# Antibody variants against a cupin barrel protein

The target is a Cupin 2 conserved barrel domain protein, and the binder is an antibody Fv.

Target sequence: MFYKGEDEGYRQPLAGISQKTLVYGKESLLTEFRLSRGSHLPQHSHPQEQTGYMVSGRMLLSIGSEEFEAERGDSWCIPGGVEHGALILEDSVAVEIFSPIRTDYIP

Starting heavy and light chains: VH: QVQLQESGPGLVKPSETLSLTCTVSGFSVLSYLLHWVRQAPGKGLEWLGVIVGDQLRKYNTPFTSRLTISVDTSKNQFSLKLSSVTAADTAVYYCARERRNAFDHWGQGTLVTVSS VL: EIVLTQSPDFQSVTPKEKVTITCRASQSVSDRLHWYQQKPDQSPKLLIKHASTLVSGIPSRFSGSGSGTDFTLTINSLEAEDAATYYCQQGLRTPRTFGQGTKLEIK

The predicted pose of the binder on its target:
């Protein structure tokens, strides 16, 4: 399946955090986050493994007890069940894949 | 181009508050982890604390009761206040930018002497 | 707090010699170990980041190695301008900490 990029269809789960599921299959789900400077993603966890790629911007990503500055070209893997969060340092775009799929992210 | 510059009084009396400002250019004060580091004459480097995006501050343990780091977004500056100073606080004070974990840019440093 | 111990504290060196400075951490810092050069009356300058990555603009005679607890800064052919104090610094844990410094002088 192929999908063209569009600016519509984003949800706003938190102030300054926009999220859109771009595509999903049986085993994985790809989502995009558009993140405003100064936004904070609180520490949380979920059973799905989460891999990500920084398309643009900068954020301070916390994974467990460690912190990483993420910027364009950086990638990460957050194992299932691991606490994580982020502080957005510049307007950012990140893409993330969840496996198994996050059914709460299915439009 | 990235620059940091410290400013403030070079002489402070014991028991008073040391106050310094770091003016940054070439980047937003909100977009990087920003640190204060000091160096007593003839001694090594001592990390004081960090401010991140005006939301997170972490201070070295000996300074938690005396140190405040703040940011002024409109002037693109961040500041250090150290209360109740003694002669042991005499040092060159540096501001520094952290990028990808390393301190990639430093101010020129400013000597603060604590003396009667 | 992670203590960084450098060796030696002081070394008098001849130009063109190979110089080795070590830094030992009291607990693992992974690759979050960085090296700085400080000349008299100047601010520190970043030389090596993440144990072994040479910073752009730093001469190739400088190199770094190690991971975990044992790290080495090497100057392969010393130049007179390399007379300075060298510091290691860990960025893994709060508080950030520095080694006590290694002063190199020219004979």
């Amino acid at each position: 399946m192929f999908y063209k990029g569009e600016d519509e269809g984003y949800r706003q789960p938190l102030a300054g955090i926009s999220q859109k599921t771009l595509v999903y299959g049986k085993e994985s789900l790809l989502t995009e986050f558009r993140l405003s400077r100064g936004s904070h993603l609180p520490q949380h966890s979920h059973p799905q493994e989460q891999t990500g790629y920084m398309v643009s911007g900068r954020m301070l990503l916390s994974i467990g007890s460690e912190e990483f500055e993420a910027e364009r070209g950086d990638s990460w893997c957050i194992p299932g069940g691991v606490e994580h969060g982020a502080l957005i340092l510049e307007d950012s775009v990140a893409v993330e894949i969840f496996s198994p799929i996050r059914t709460d992210y299915i439009p | 181009q990235v620059q940091l510059q410290e400013s403030g009084p070079g002489l402070v009396k014991p028991s008073e508050t040391l106050s310094l400002t770091c003016t940054v250019s070439g980047f937003s004060v909100l977009s990087y982890l920003l640190h204060w580091v000091r160096q007593a004459p003839g001694k090594g480097l001592e990390w004081l604390g960090v401010i991140v995006g005006d939301q997170l501050r972490k201070y070295n343990t000996p300074f938690t009761s005396r140190l405040t780091i703040s940011v002024d977004t409109s002037k693109n500056q961040f500041s250090l206040k150290l209360s109740s100073v003694t002669a042991a606080d005499t040092a060159v004070y540096y501001c520094a930018r952290e990028r990808r974990n390393a301190f990639d840019h430093w101010g020129q440093g400013t000597l603060v002497t604590v003396s009667s | 707090e992670i203590v960084l111990t450098q060796s030696p504290d002081f070394q008098s060196v001849t130009p063109k010699e190979k110089v080795t400075i070590t830094c030992r951490a009291s607990q693992s810092v992974s690759d979050r170990l960085h090296w700085y050069q400080q000349k008299p009356d100047q601010s520190p300058k970043l030389l090596i980041k993440h144990a072994s990555t040479l910073v752009s603009g730093i001469p190739s005679r400088f190199s770094g190695s190690g991971s975990g607890t044992d790290f080495t800064l090497t100057i392969n052919s010393l130049e007179a301008e390399d007379a300075a104090t060298y510091y290691c610094q860990q960025g893994l844990r709060t508080p950030r900490t520095f080694g006590q410094g290694t002063k190199l002088e020219i004979k």

The site lies mostly on target strands, with some adjoining loops. It includes acidic E66, E67, E69, E71 and E90, basic R37 and R58, and hydrophobic L60, F68, L87, I88 and L89.

Antibody residues are marked heavy or light, and all others belong to the target. Numbering is sequential along each chain. All structures and shifts in binding described here are computed, not measured. Each mutant is built on and compared with the template, the best design so far.

Mutant 1. Heavy R99, in CDR-H3, forms a salt bridge with target E71 but lies near positively charged R58. What does heavy R99F do?

Prediction: Predicted affinity decreases, and the template stays. No reliable binding pose emerges, but the lost salt bridge may outweigh any relief from repulsion.

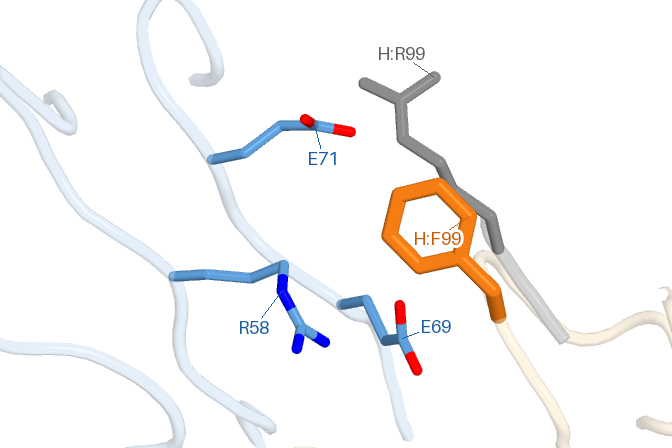
Heavy R99F near target R58, E69 and E71, with the old side chain gray, the new one orange and target residues blue. The close-ups each come from a single predicted structure, whose polar contacts are dashed; a bond that most other predictions lack is treated as absent in the text.

Mutant 2. Heavy S28, in CDR-H1, only grazes target R37. How does heavy S28D fare?

Prediction: The change is predicted to be advantageous and enters the template. Aspartate forms a salt bridge with R37, probably turning a marginal contact into a useful attraction.

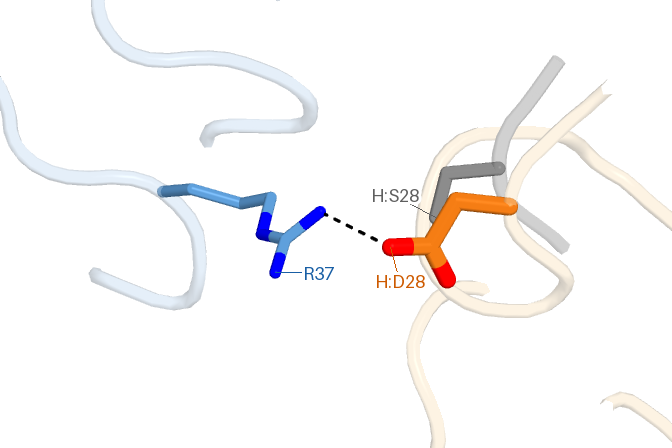
Heavy S28D beside target R37.

Mutant 3. Light R32, in CDR-L1, hydrogen-bonds to the target E67 backbone and rests against F68. What follows from light R32K?

Prediction: Predicted affinity holds steady, and the change is not kept. Lysine retains the F68 contact but loses the hydrogen bond. New contacts, including a bond from heavy N101 to that same backbone, may compensate.

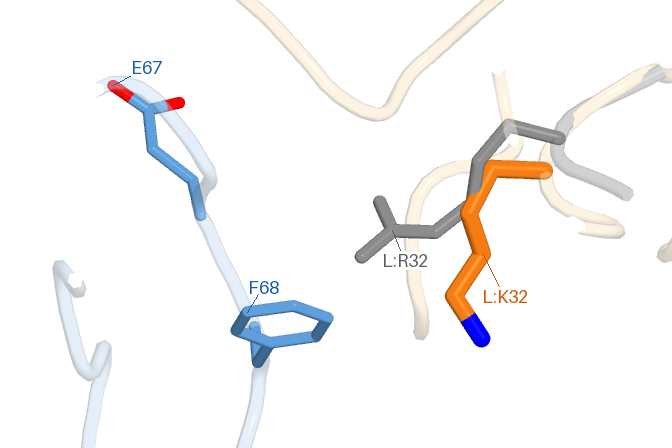
Light R32K with target E67 and F68.

Mutant 4. Light R93, in CDR-L3, hydrogen-bonds to target S65. What is the effect of light R93K?

Prediction: It is predicted to be tolerated, leaving the template unchanged. Lysine makes no lasting target contact, which suggests the S65 bond contributes little.

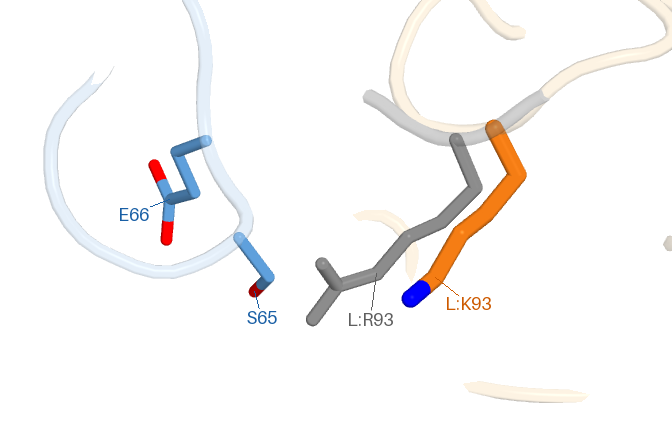
Light R93K with target S65 and E66.

Mutant 5. Light T94, in CDR-L3, has no stable target contact. What happens with light T94S?

Prediction: This mutant is predicted to bind better and becomes the template. Serine hydrogen-bonds to target E67, perhaps because its hydroxyl turns more freely without the neighboring methyl group. Heavy R99 also gains a salt bridge with E69, while light R32 loses its bond to the E67 backbone.

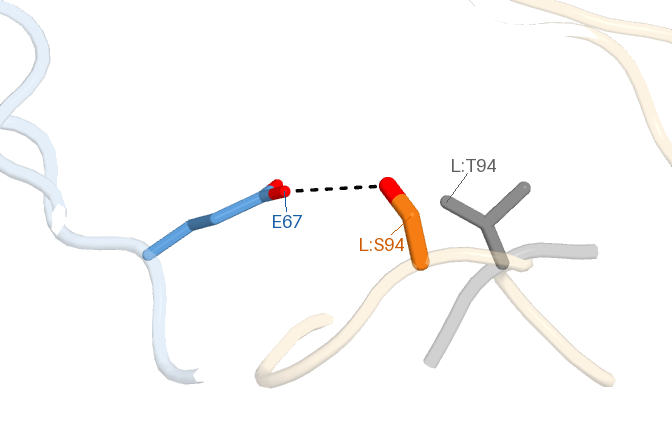
Light T94S beside target E67.

Mutant 6. In CDR-H1, heavy S31 hydrogen-bonds to target R37, R58 and E90, and heavy Y32 lies against R58. Light R93 bonds to S65 and now pairs with E66. How does heavy S31D/Y32W with light R93Y compare?

Prediction: The combination is predicted to bind worse and is dropped. Aspartate pairs with R37 but loses the E90 bond, tryptophan stays against R58, and tyrosine replaces the E66 salt bridge with a hydrogen bond. A more negative binder may suit this acidic site less well, though no change is isolated.

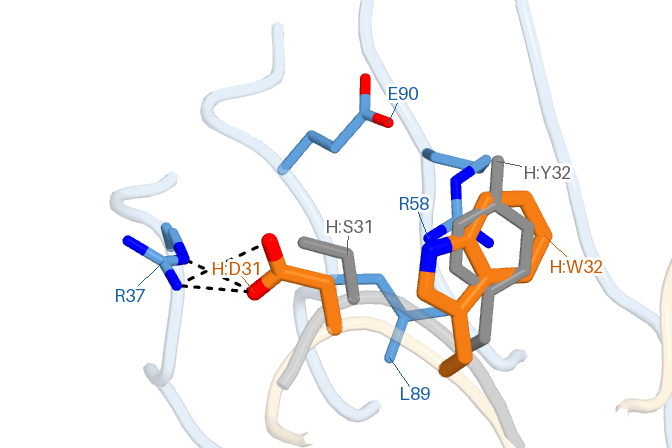
Heavy S31D/Y32W with target R37, R58, L89 and E90.

Mutant 7. Heavy S31 bonds to target R37, R58 and E90. In CDR-L3, light G91 skims E67 and light S94 hydrogen-bonds to it. What about heavy S31D with light G91D/S94A?

Prediction: Predicted affinity decreases sharply, so the template stands. The complex cannot be modelled with confidence. Adding carboxylates near E90 and E67 while removing a hydroxyl partner for E67 could explain the loss.

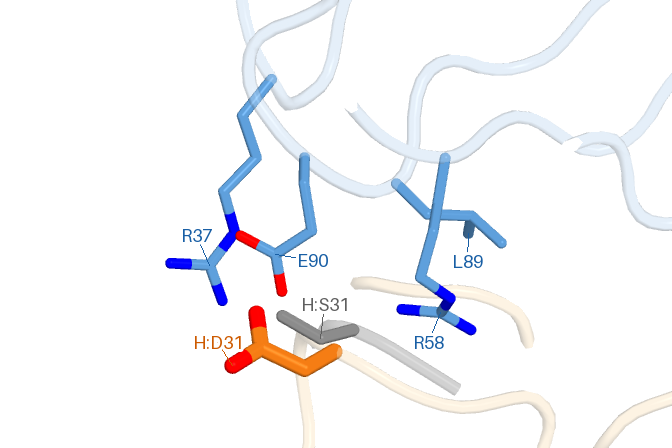
Heavy S31D laid onto the template's pose, with target R37, R58, L89 and E90.

Mutant 8. Heavy R99 forms salt bridges with target E69 and E71, light R93 with E66, and light R96, in CDR-L3, with E67. What comes of heavy R99N with light R93I/R96Y?

Prediction: The set is predicted to be severely damaging and is discarded. No dependable pose is found, plausibly because the target glutamates lose three positive partners at once.

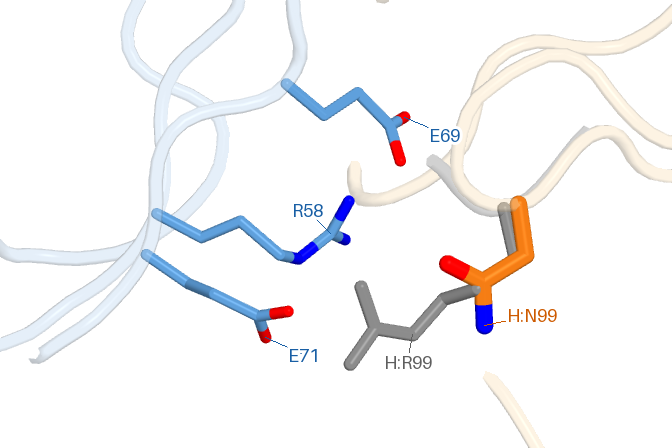
Heavy R99N with target R58, E69 and E71.

Mutant 9. In CDR-H2, heavy Q55 hydrogen-bonds to the target G38 backbone, and heavy L56 brushes L60 and L87. Heavy N101, in CDR-H3, bonds to the E67 backbone. How does heavy Q55M/L56F/N101G fare?

Prediction: Predicted affinity increases, and all three changes carry forward. Methionine lies against G38, L87 and I88, phenylalanine meets L87, and glycine has no steady contact. Heavy L33 gains contact with L89, while heavy K58 loses its E67 salt bridge. Better hydrophobic coverage may outweigh the lost polar bonds, but the credit belongs to the set.

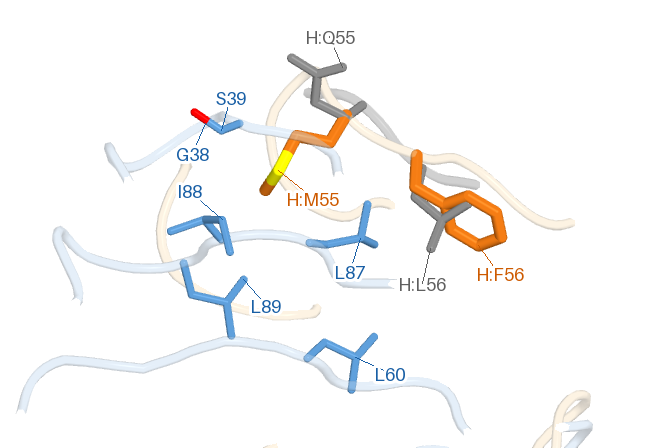
Heavy Q55M/L56F with target G38, S39, L60, L87, I88 and L89.

Mutant 10. Heavy M55 sits against target G38, L87 and I88. What does the reversal, heavy M55Q, do?

Prediction: Predicted affinity is about the same, and methionine stays. Glutamine makes no persistent contact, so the preceding gain probably owes more to heavy L56F, heavy N101G or both.

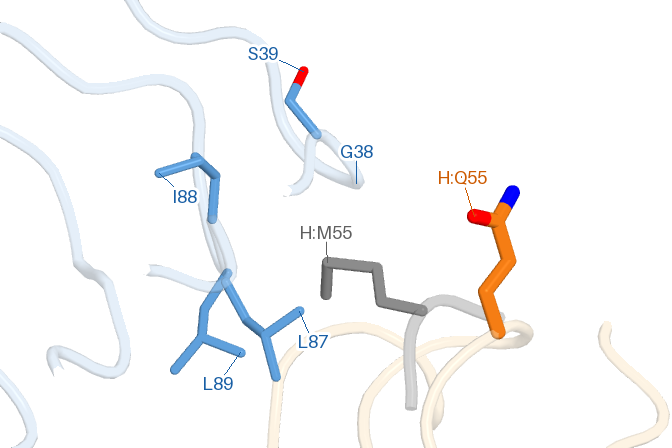
Heavy M55Q with target G38, S39, L87, I88 and L89.

Mutant 11. Light L92, in CDR-L3, touches target E66 and F68 and shares a backbone-to-backbone hydrogen bond with E67. What is expected of light L92G?

Prediction: The change is predicted to be tolerated but is not adopted. Glycine keeps the backbone bond, and light R32 picks up contacts with E66 and F68, possibly standing in for the missing side chain.

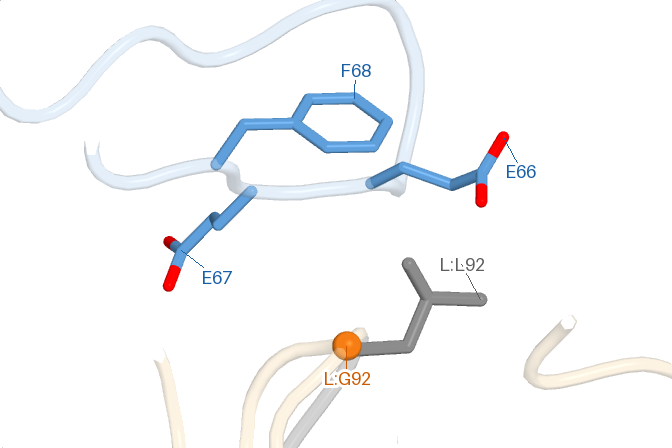
Light L92G with target E66, E67 and F68.

Mutant 12. Heavy R99 still pairs with target E69 and E71, close to R58. How does heavy R99T compare?

Prediction: It is predicted to bind far worse, so arginine remains. Threonine scarcely reaches E69, and both salt bridges vanish. As with phenylalanine and asparagine here, the likely problem is losing a long, positive side chain.

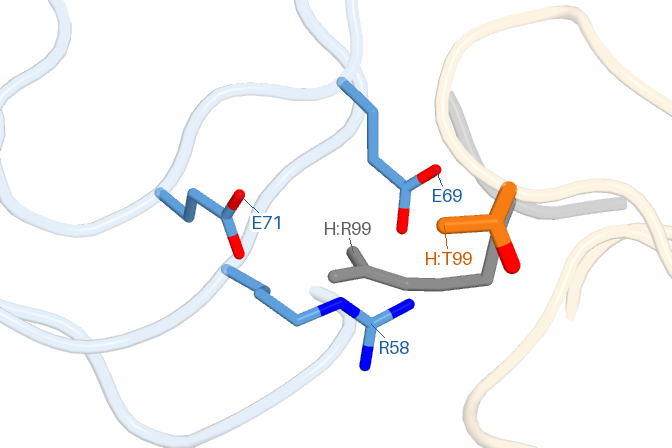
Heavy R99T with target R58, E69 and E71.

Mutant 13. Light R96 forms a salt bridge with target E67. What does light R96Y do alone?

Prediction: Predicted affinity decreases greatly, and the change is rejected. Tyrosine finds no stable partner. Heavy K58 regains its bridge with E67, so the loss suggests that the placement of the positive charge matters.

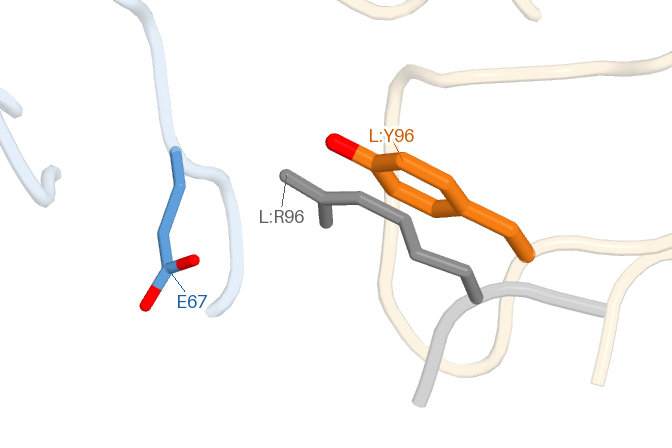
Light R96Y beside target E67.

Mutant 14. Heavy S31 bonds to target R37, R58, L89 and E90. Light L92 contacts E66, E67 and F68, and light R93 engages S65 and E66. What follows from heavy S31N with light L92F/R93Y?

Prediction: Together they are predicted to be highly damaging, and none is kept. Asparagine touches R37 but retains only the hydrogen bond to R58. Both aromatic rings make glancing contact, and light R96 loses its E67 bridge. The bulkier groups may disturb the fit, though their separate effects are unknown.

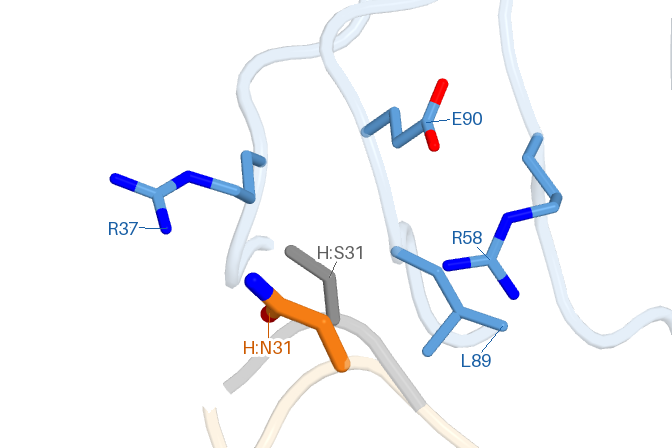
Heavy S31N with target R37, R58, L89 and E90.

Mutant 15. Heavy S31 has those same hydrogen bonds, heavy F56 rests on target L87, and light S94 now only brushes S65 and E67. What about heavy S31E/F56P with light S94R?

Prediction: This mutant is predicted to bind much worse and is set aside. Glutamate pairs with R37 and arginine with E67, but the glutamate also approaches negative E90, and proline loses L87. Repulsion and lost packing may together outweigh the new salt bridges.

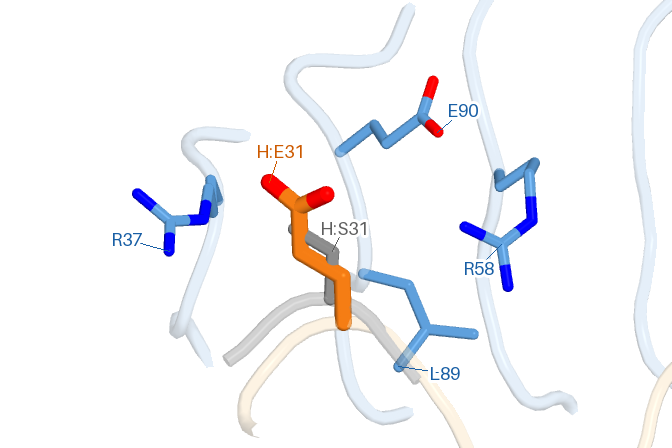
Heavy S31E with target R37, R58, L89 and E90.

Mutant 16. Heavy L33, in CDR-H1, nestles against target L60 and L89, while light R93 and light R96 pair with E66 and E67, respectively. How does heavy L33Y with light R93L/R96Y fare?

Prediction: Predicted affinity decreases steeply, and the template is retained. There is no trustworthy pose to inspect. Light R96Y could account for the loss, given its effect alone, so the other changes cannot be judged.

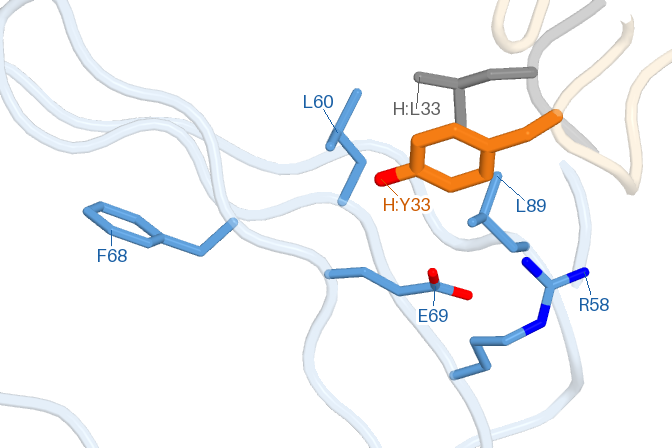
Heavy L33Y with target R58, L60, F68, E69 and L89.

Mutant 17. Heavy Y32 leans on target R58, and light G91 grazes E67. Heavy R100, in CDR-H3, bonds through its backbone to E69 and pairs with E71. What results from heavy Y32T/R100D with light G91A?

Prediction: The combination is predicted to be very damaging and is not carried forward. Its pose is uncertain. Reversing a charge beside E69 and E71 is a plausible cause, although the other changes may contribute.

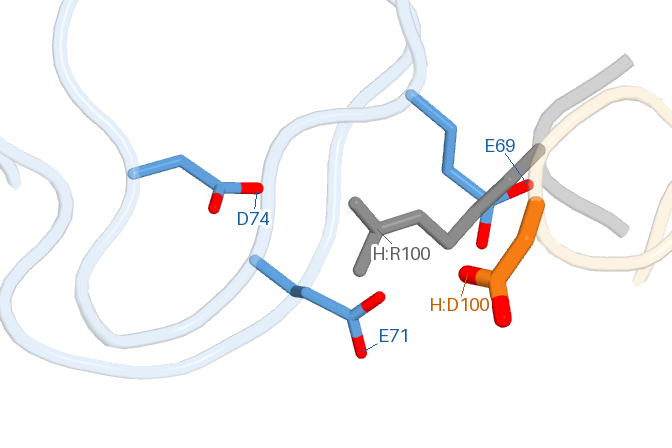
Heavy R100D laid onto the template's pose, with target E69, E71 and D74.

The best design overall is mutant 9, which carries heavy S28D/Q55M/L56F/N101G and light T94S. It is predicted to bind far better than the start, with a confidently modelled interface.

Final heavy and light chains: VH: QVQLQESGPGLVKPSETLSLTCTVSGFDVLSYLLHWVRQAPGKGLEWLGVIVGDMFRKYNTPFTSRLTISVDTSKNQFSLKLSSVTAADTAVYYCARERRGAFDHWGQGTLVTVSS VL: EIVLTQSPDFQSVTPKEKVTITCRASQSVSDRLHWYQQKPDQSPKLLIKHASTLVSGIPSRFSGSGSGTDFTLTINSLEAEDAATYYCQQGLRSPRTFGQGTKLEIK

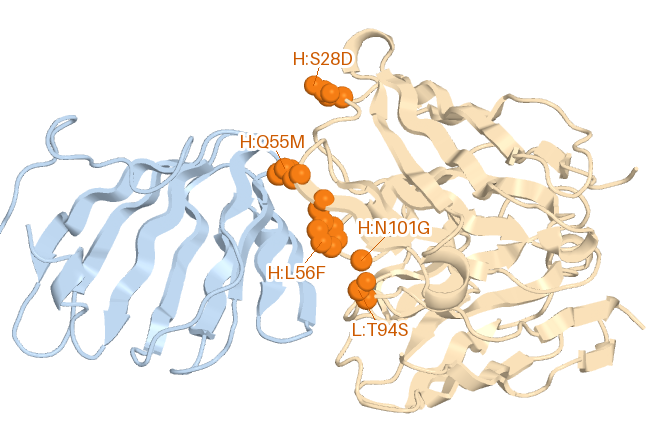
The whole final complex, with the target pale blue, the binder pale orange and side chains that differ from the start as orange spheres.

The predictions favor arginines facing the target's acidic strand. The clearest cases are heavy R99, opposite E69 and E71, and light R96, opposite E67. Heavy R100 also pairs with E71, though its contribution is not isolated. Small serine is favored over threonine at light 94, and aspartate at heavy 28 complements target R37. Heavy S31 supplies a network of hydrogen bonds, and every combination replacing it is predicted to bind worse.

Over target L60, L87, I88 and L89, the predictions favor hydrophobic coverage from heavy L33, M55 and F56, in a design that also has glycine at heavy 101. Heavy 55 nevertheless accepts glutamine, light 92 accepts glycine, and light 32 and 93 each accept lysine in an earlier template. The predictions argue against neutral replacements for heavy R99 or light R96 and, less certainly, against carboxylates near target glutamates or larger side chains at heavy 31.